An antibody Fv against an ACT domain-containing protein

The target is an ACT domain-containing protein from Digenea, possibly a single domain of it: MRRVVIQCRKDEDIPILMEIINSFNALLIRPDTPERFDMIHVEISEESETTLTDFRTELEDRIPDIAVKIF

The starting antibody, with VH and VL each numbered sequentially along its own chain: VH: QVQLVQSGAEVKKPGASVKVSCKASGYTFTVDNMNWMRQAPGQGLEWMGWIFGTRGRTTYADKFQGRVTFTLDTSISTAYMELSRLRSDDTAVYYCARNALYNWVLVVAYWGQGTLVTVSS VL: DVVMTQSPLSLPVTLGQPASISCRSSQSVQYQLGRSVLHWYLQKPGQSPQLLIYLVSNRASGVPDRFSGSGSGTDFTLKISRVEAEDVGVYYCMQYLNGRGTFGQGTKLEIK

This is the structural model for those sequences.
């Protein structure tokens, strides 16, 4: 499991973020109800070598001003 | 008003391929979550897989891996399912169905009208 | 793969009487926060399936309150408190945990 911390700048991007999180079978760790500017903690299993790269790419493609940090 | 309109019925010979289309309207097609199911005559529903995202990421059910391909054409809000090397037991109604976000979880929520594919002997 | 097993497969019911359909999974379908990714669909005769209940117990829009869902872990139940003629069709449970769906075999509800 890898930890990813995400921050959105716009309220309309939160539903998009949650669709992407669910699509990659990631686990929302906190907060329970994400909002813009939250430090949104997600855990993701590397199902393949490209899983983390694909996850970041989809986030950045759909939400160009998103902040993403992978630990 | 989310609507999924599928292409018309098809008759195919064993060994051929079929490509079913699913045109979406009533929402933005910017983050596509399209499932494909089938239902053989008198039988239950079977999940075939889904396609997601701007780059068309796919997950196929193991039974169909290697025979099925999902694609998207976002310019016309249309998803496609192609099934190759058809057999008589592939005769079924094929459905597209879109996920929606409910309580922060994706749920299969909107279904197309179905497309009958008959693989004749 | 997660195998979903419904019982009964055929359910004749007298109009106005209650009905109950069981769905069991071969392994837990629980996601985080105690949520199970378990849904119910109704396919009326000649129609596409339609969402009835999502996440175990939440009714989809327009679904009458005589429909209720419950369960946890591997055992789930759909109940209809008083069956009406419009409830005829095939009921499917579906799990969708980890982005891989599977359906139960279906339960055909008929008025008798």
């Amino acid at each position: 499991m890898r930890r990813v911390v995400i921050q959105c700048r716009k309220d309309e991007d939160i539903p998009i973020l949650m669709e992407i999180i669910n699509s990659f079978n990631a686990l929302l760790i906190r907060p329970d109800t994400p909002e813009r500017f939250d430090m949104i903690h997600v855990e993701i299993s590397e199902e393949s070598e490209t899983t983390l790269t694909d996850f970041r790419t989809e986030l950045e493609d759909r939400i160009p001003d998103i902040a993403v940090k992978i630990f | 008003q989310v609507q999924l309109v599928q292409s018309g019925a098809e008759v195919k010979k064993p060994g051929a391929s079929v490509k079913v289309s699913c045109k979406a309207s009533g929402y933005t097609f910017t983050v596509d979550n399209m499932n494909w199911m089938r239902q053989a005559p008198g039988q239950g529903l079977e999940w075939m897989g889904w396609i997601f995202g701007t780059r068309g990421r796919t997950t196929y059910a193991d039974k169909f891996q290697g025979r099925v391909t999902f694609t998207l054409d976002t310019s016309i809000s249309t998803a496609y399912m192609e099934l190759s090397r058809l057999r008589s037991d592939d005769t079924a109604v094929y459905y597209c169905a879109r996920n929606a976000l409910y309580n922060w979880v994706l749920v299969v929520a909107y279904w197309g009208q179905g497309t009958l594919v008959t693989v004749s002997s | 793969d997660v195998v979903m097993t419904q019982s009964p497969l055929s359910l004749p019911v007298t109009l106005g009487q209650p009905a109950s359909i069981s769905c069991r999974s071969s392994q837990s379908v629980q996601y985080q926060l105690g949520r199970s990714v378990l849904h119910w669909y109704l396919q009326k005769p000649g129609q596409s399936p339609q969402l009835l209940i999502y996440l175990v117990s939440n009714r989809a829009s327009g679904v009458p309150d005589r429909f209720s869902g419950s369960g946890s872990g591997t055992d789930f139940t759909l109940k209809i408190s008083r069956v009406e003629a419009e409830d005829v069709g095939v009921y499917y449970c579906m799990q969708y945990l980890n982005g891989r769906g599977t359906f139960g075999q279906g339960t055909k509800l008929e008025i008798k």

The site is largely helical. VH Leu101, Trp104 and Leu106, in CDR-H3, lie against the target helix running through Ile14, Met18 and Asn22. CDR-H2 covers the end of that helix, at Ser23 and Phe24, and reaches target Asp54, Glu58 and Arg62. VL meets the loop and strand from Asn25 to Leu28.

Nothing here is measured: the structures are predicted, and each effect comes from comparing computed interfaces. Every step makes its substitutions in the best design so far, which we call the parent.

1. We begin in CDR-H1, with VH aspartate 32 to glycine. The aspartate has no lasting contact with the target. This variant is predicted to bind better and becomes the parent. Glycine makes no lasting contact either, and the VH Thr30 backbone loses its hydrogen bond to target Arg62, so the contacts do not explain the gain.

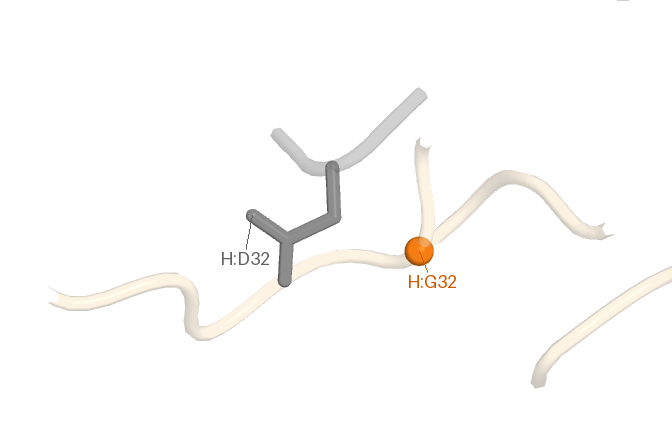
VH aspartate 32 to glycine, with no target residue near enough to draw; close-ups show old side chains in gray, new ones in orange and target residues in blue. Throughout, dashed lines are the polar contacts of just the one model drawn; the text counts only contacts that most of the models share.

2. Next come VH phenylalanine 52 to tyrosine and VH glycine 53 to arginine. Phe52 rests on target Ser23 and Phe24, while Gly53 just grazes target Glu58. The pair is predicted to bind far worse, and the parent stays. Tyr52 gives up Phe24 and hydrogen-bonds to target Glu58 and Arg62. Arg53 forms a salt bridge with Glu58 but sits near the positive charge of Arg62, and VH Thr54 loses its backbone bond to Glu58. Repulsion and crowding may outweigh the new bonds, though we cannot separate the two substitutions.

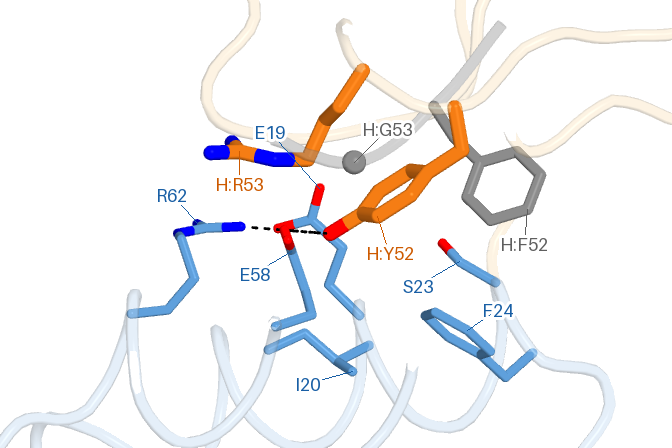
VH phenylalanine 52 to tyrosine and glycine 53 to arginine, with target Ser23, Phe24, Glu58 and Arg62.

3. Now take VH threonine 54 to alanine. The threonine hydrogen-bonds to target Glu58 through both backbone and side chain, and lies against Glu58 and Arg62. Predicted binding is far worse, so we keep threonine. Alanine retains only the backbone bond. Elsewhere, target Glu19 gains a hydrogen bond from VH Asn33 and loses its contact with VH Leu106. The likely cost is the missing hydroxyl and the close fit around it.

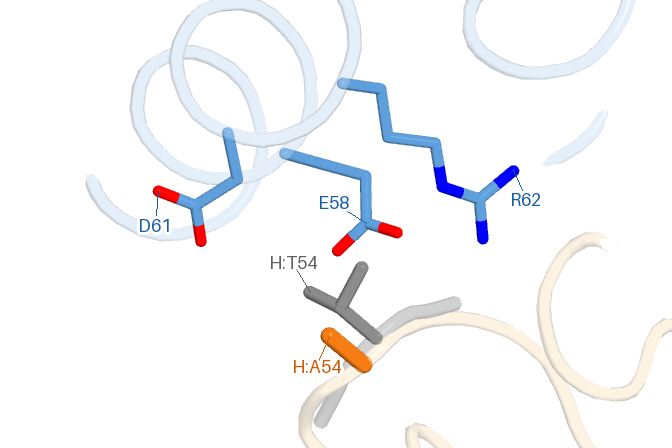
VH threonine 54 to alanine, with target Glu58, Asp61 and Arg62.

4. Here the substitution is VH glycine 53 to histidine, at a position that only brushes target Glu58. The variant is predicted to bind much worse and is set aside. It cannot be placed reliably on the target, so we have no new contacts to read. Perhaps the loop lacks room for a side chain here, or needs a backbone shape that glycine adopts easily.

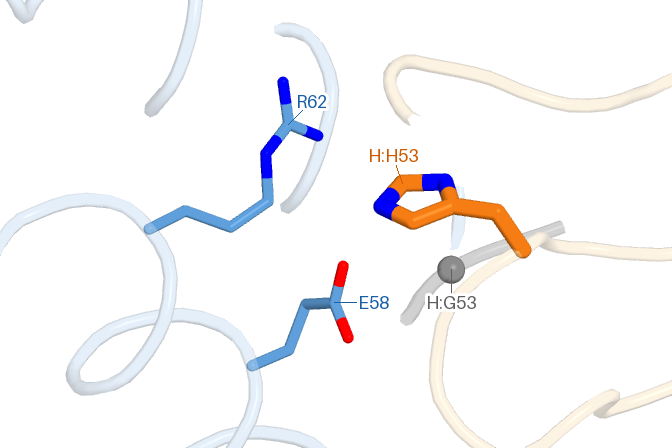
VH glycine 53 to histidine, overlaid on the parent's pose beside target Glu58 and Arg62.

5. In CDR-H3 we try VH valine 105 to threonine. The valine makes glancing contact with target Asn22. Predicted binding is essentially unchanged, and the parent stands. Threonine touches Asn22 just as lightly; it has nearly the shape of valine, and its hydroxyl seems to add nothing.

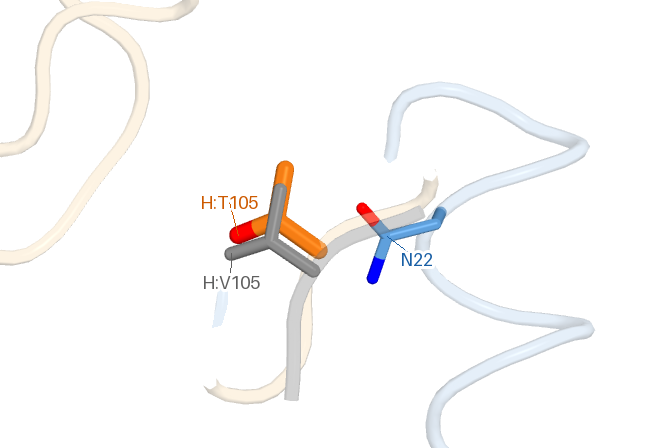
VH valine 105 to threonine, with target Asn22.

6. This step pairs VH arginine 57 to glycine with VL tyrosine 31 to methionine. Arg57 lies on target Phe24 and forms a salt bridge with Asp54, while Tyr31 hydrogen-bonds to the backbone of target Ala26. Together they are predicted to bind far worse, and neither is kept. No dependable complex emerges. Glycine cannot make the salt bridge and methionine has no hydroxyl, so either loss could be responsible.

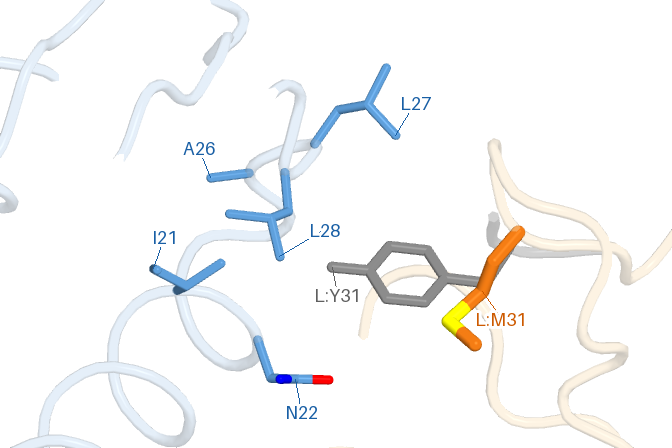
VL tyrosine 31 to methionine, overlaid on the parent's pose beside target Ala26, Leu27 and Leu28.

7. Consider VL glutamine 32 to asparagine, in CDR-L1. The glutamine sits against target Leu27 and Leu28 and hydrogen-bonds to the Leu28 backbone. With asparagine the antibody is predicted to bind better, giving us a new parent. Asn32 hardly reaches either leucine, but neighboring VL Tyr31 now settles against Leu27 and bonds to the Leu28 backbone. A side chain one carbon shorter may leave room for the tyrosine to engage the strand, so it pays to look at a residue's neighbors too.

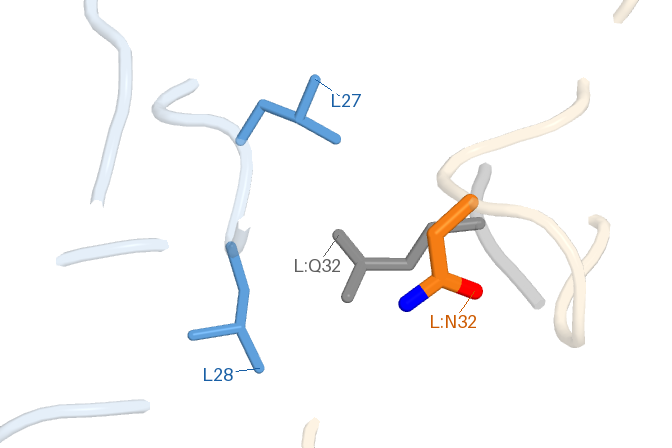
VL glutamine 32 to asparagine, with target Leu27 and Leu28.

8. Back in CDR-H2, we combine VH phenylalanine 52 to isoleucine with VH glycine 53 to valine. The ring contacts target Ser23 and Phe24, and the glycine skims Glu58. The prediction is for much worse binding, and we drop both. The variant's position on the target is uncertain. Losing the ring and crowding position 53 are both plausible causes.

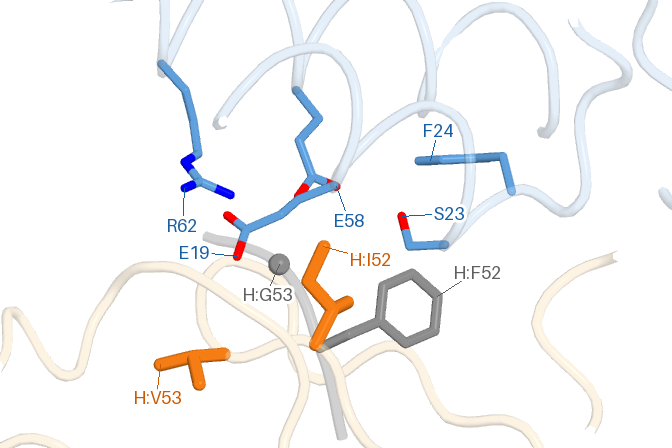
VH phenylalanine 52 to isoleucine and glycine 53 to valine, with target Ser23, Phe24 and Glu58.

9. We turn to VH threonine 54 to lysine, together with VL asparagine 98 to phenylalanine. Thr54 hydrogen-bonds to target Glu58, and the Asn98 backbone bonds to target Asn25. This design is predicted to bind worse and is not carried forward. Phe98 keeps the backbone bond and adds packing against Asn25. Lys54 scarcely meets target Glu58 and Asp61, despite its complementary charge. The lost threonine bonds are the likelier cause, although Phe98 is not tested alone.

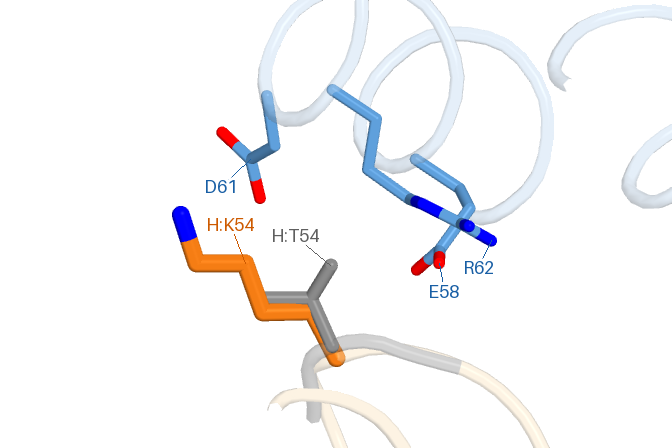
VH threonine 54 to lysine, with target Glu58, Asp61 and Arg62.

10. In CDR-H1 we change VH valine 31 to isoleucine. The valine leans on target Arg62. The variant is predicted to bind about as well as the parent, which we retain. Isoleucine leans on the same arginine, and its extra carbon apparently finds nothing more to touch.

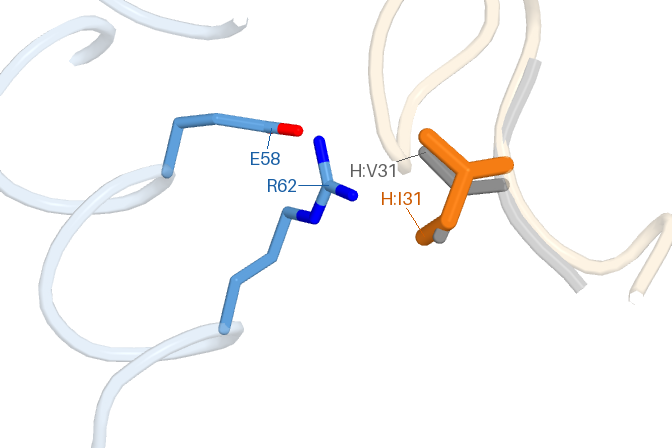
VH valine 31 to isoleucine, with target Glu58 and Arg62.

11. Now VH leucine 106 to proline comes with VL arginine 35 to isoleucine. Leu106 lies against target Glu19 and Asn22, with a backbone hydrogen bond to Asn22; Arg35 only just reaches target Asp32. Binding is predicted to be far worse, so the parent remains. The modelled placement is too uncertain to give contacts. Proline lacks a backbone amide hydrogen and could distort CDR-H3, but removing the arginine may also matter.

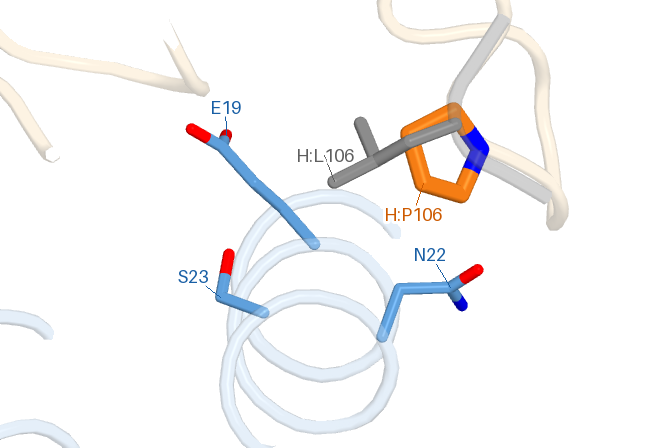
VH leucine 106 to proline, overlaid on the parent's pose beside target Glu19, Asn22 and Ser23.

12. This step is VH phenylalanine 52 to leucine, replacing the ring that rests on target Ser23 and Phe24. The leucine variant is predicted to bind far worse and is discarded. The antibody shifts on the target, and Leu52 meets Glu19 and Ile20 instead. Some new contacts form, but VH Val31 leaves target Arg62, VH Trp104 leaves target Pro15, and VH Thr54 loses its backbone bond to Glu58. Being hydrophobic appears insufficient here; the ring's size and flat shape probably matter.

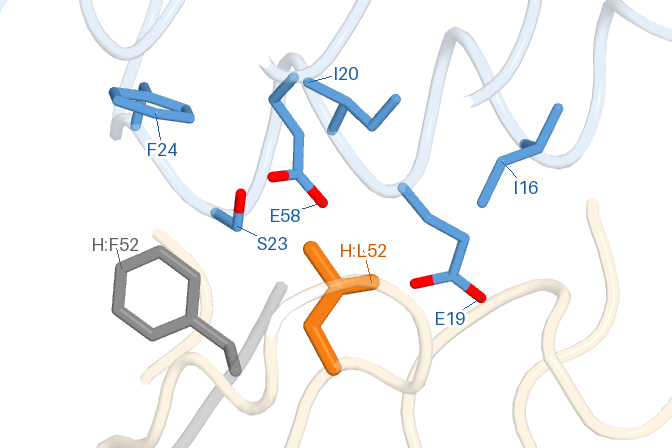
VH phenylalanine 52 to leucine, with target Glu19, Ile20, Ser23 and Phe24.

13. Next we pair VH valine 105 to isoleucine with VL serine 36 to threonine. The valine brushes target Asn22, and the serine has no persistent target contact. The pair is predicted to bind better, and both enter the parent. Their own contacts are unchanged. However, VL Arg35 now forms a salt bridge with target Asp32 and hydrogen-bonds to its backbone, while VH Phe52 loses touch with target Phe24. The added bulk may adjust the loops and help position the arginine, but neither substitution can take the credit alone.

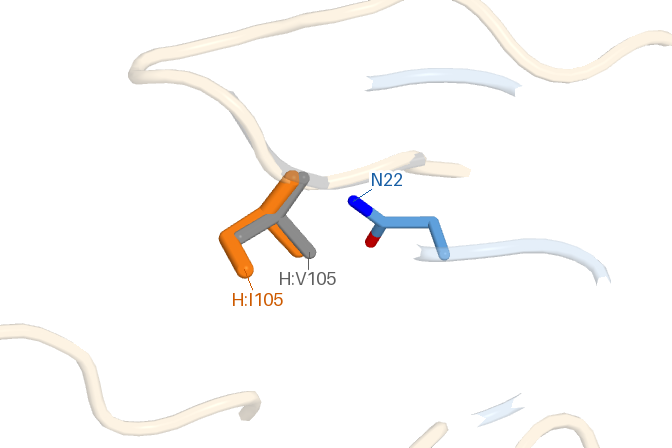
VH valine 105 to isoleucine, with target Asn22.

14. Here we make VH phenylalanine 52 to isoleucine by itself. In this parent the ring rests on target Ser23. Much worse binding is predicted, and phenylalanine stays. Isoleucine still contacts Ser23, although VL Arg35 loses its salt bridge to target Asp32. The local contacts explain little; the ring may help seat the antibody as a whole.

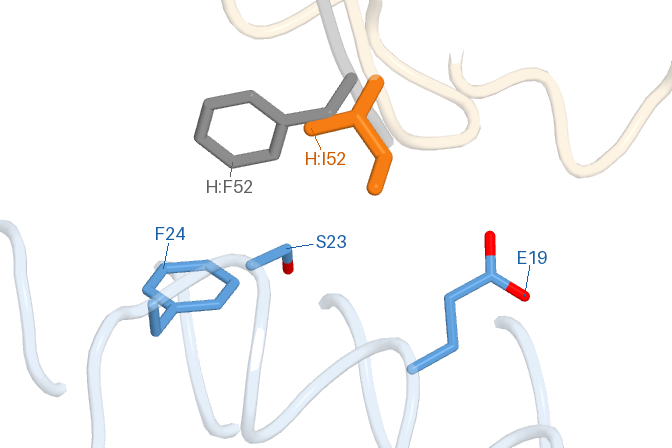
VH phenylalanine 52 to isoleucine, with target Glu19, Ser23 and Phe24.

15. Take VH threonine 54 to asparagine. The threonine fits against target Glu58 and bonds to it through backbone and hydroxyl. The variant is predicted to bind worse, leaving the parent in place. Asparagine holds no stable contact with the target. It can form hydrogen bonds, but presumably not with the geometry that threonine offers.

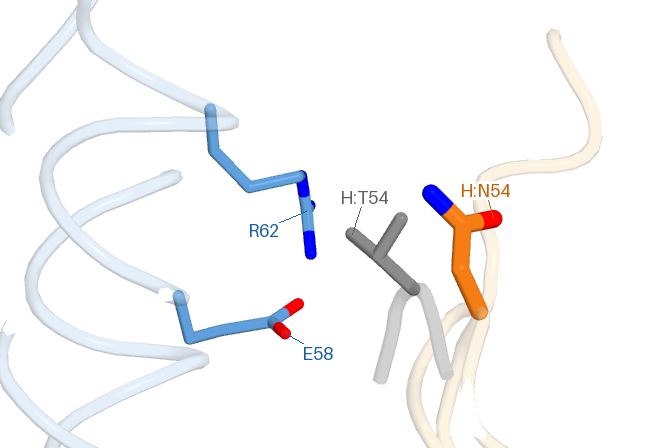
VH threonine 54 to asparagine, with target Glu58 and Arg62.

The best design of the series is the one from step 13. It carries VH Gly32 and Ile105 with VL Asn32 and Thr36, its interface is modelled with confidence, and it is predicted to bind far better than the start.

Its sequence is: VH: QVQLVQSGAEVKKPGASVKVSCKASGYTFTVGNMNWMRQAPGQGLEWMGWIFGTRGRTTYADKFQGRVTFTLDTSISTAYMELSRLRSDDTAVYYCARNALYNWILVVAYWGQGTLVTVSS VL: DVVMTQSPLSLPVTLGQPASISCRSSQSVQYNLGRTVLHWYLQKPGQSPQLLIYLVSNRASGVPDRFSGSGSGTDFTLKISRVEAEDVGVYYCMQYLNGRGTFGQGTKLEIK

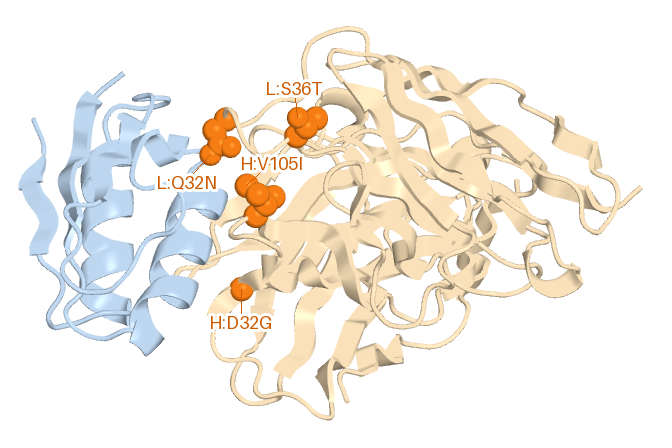
The whole final complex, with the target in pale blue, the antibody in pale orange and the side chains that differ from the start as orange spheres.

So what does this target want? The predictions are clearest in CDR-H2, where they favor a phenylalanine ring at VH 52 against target Ser23, glycine at VH 53, and threonine at VH 54 bonding to target Glu58. They also support keeping VH Arg57 and VL Arg35 opposite target Asp54 and Asp32 respectively, VL Tyr31 along the backbone of target Ala26 and Leu28, and VH Leu106 on the helix, although these residues are changed only in paired substitutions.

Hydrophobic VH Leu101 and Trp104 cover target Pro15 and Met18, and the backbone of VL Asn98 and Gly99 holds target Asn25, but no step isolates their contribution. Around this core, the predictions favor glycine at VH 32, the shorter amide at VL 32, and VH Ile105 together with VL Thr36, none of which makes much contact itself. They disfavor aliphatic replacements for VH Phe52, bulk at VH 53, swapping out VH Thr54 even for a polar or complementary charged residue, and probably proline at VH 106.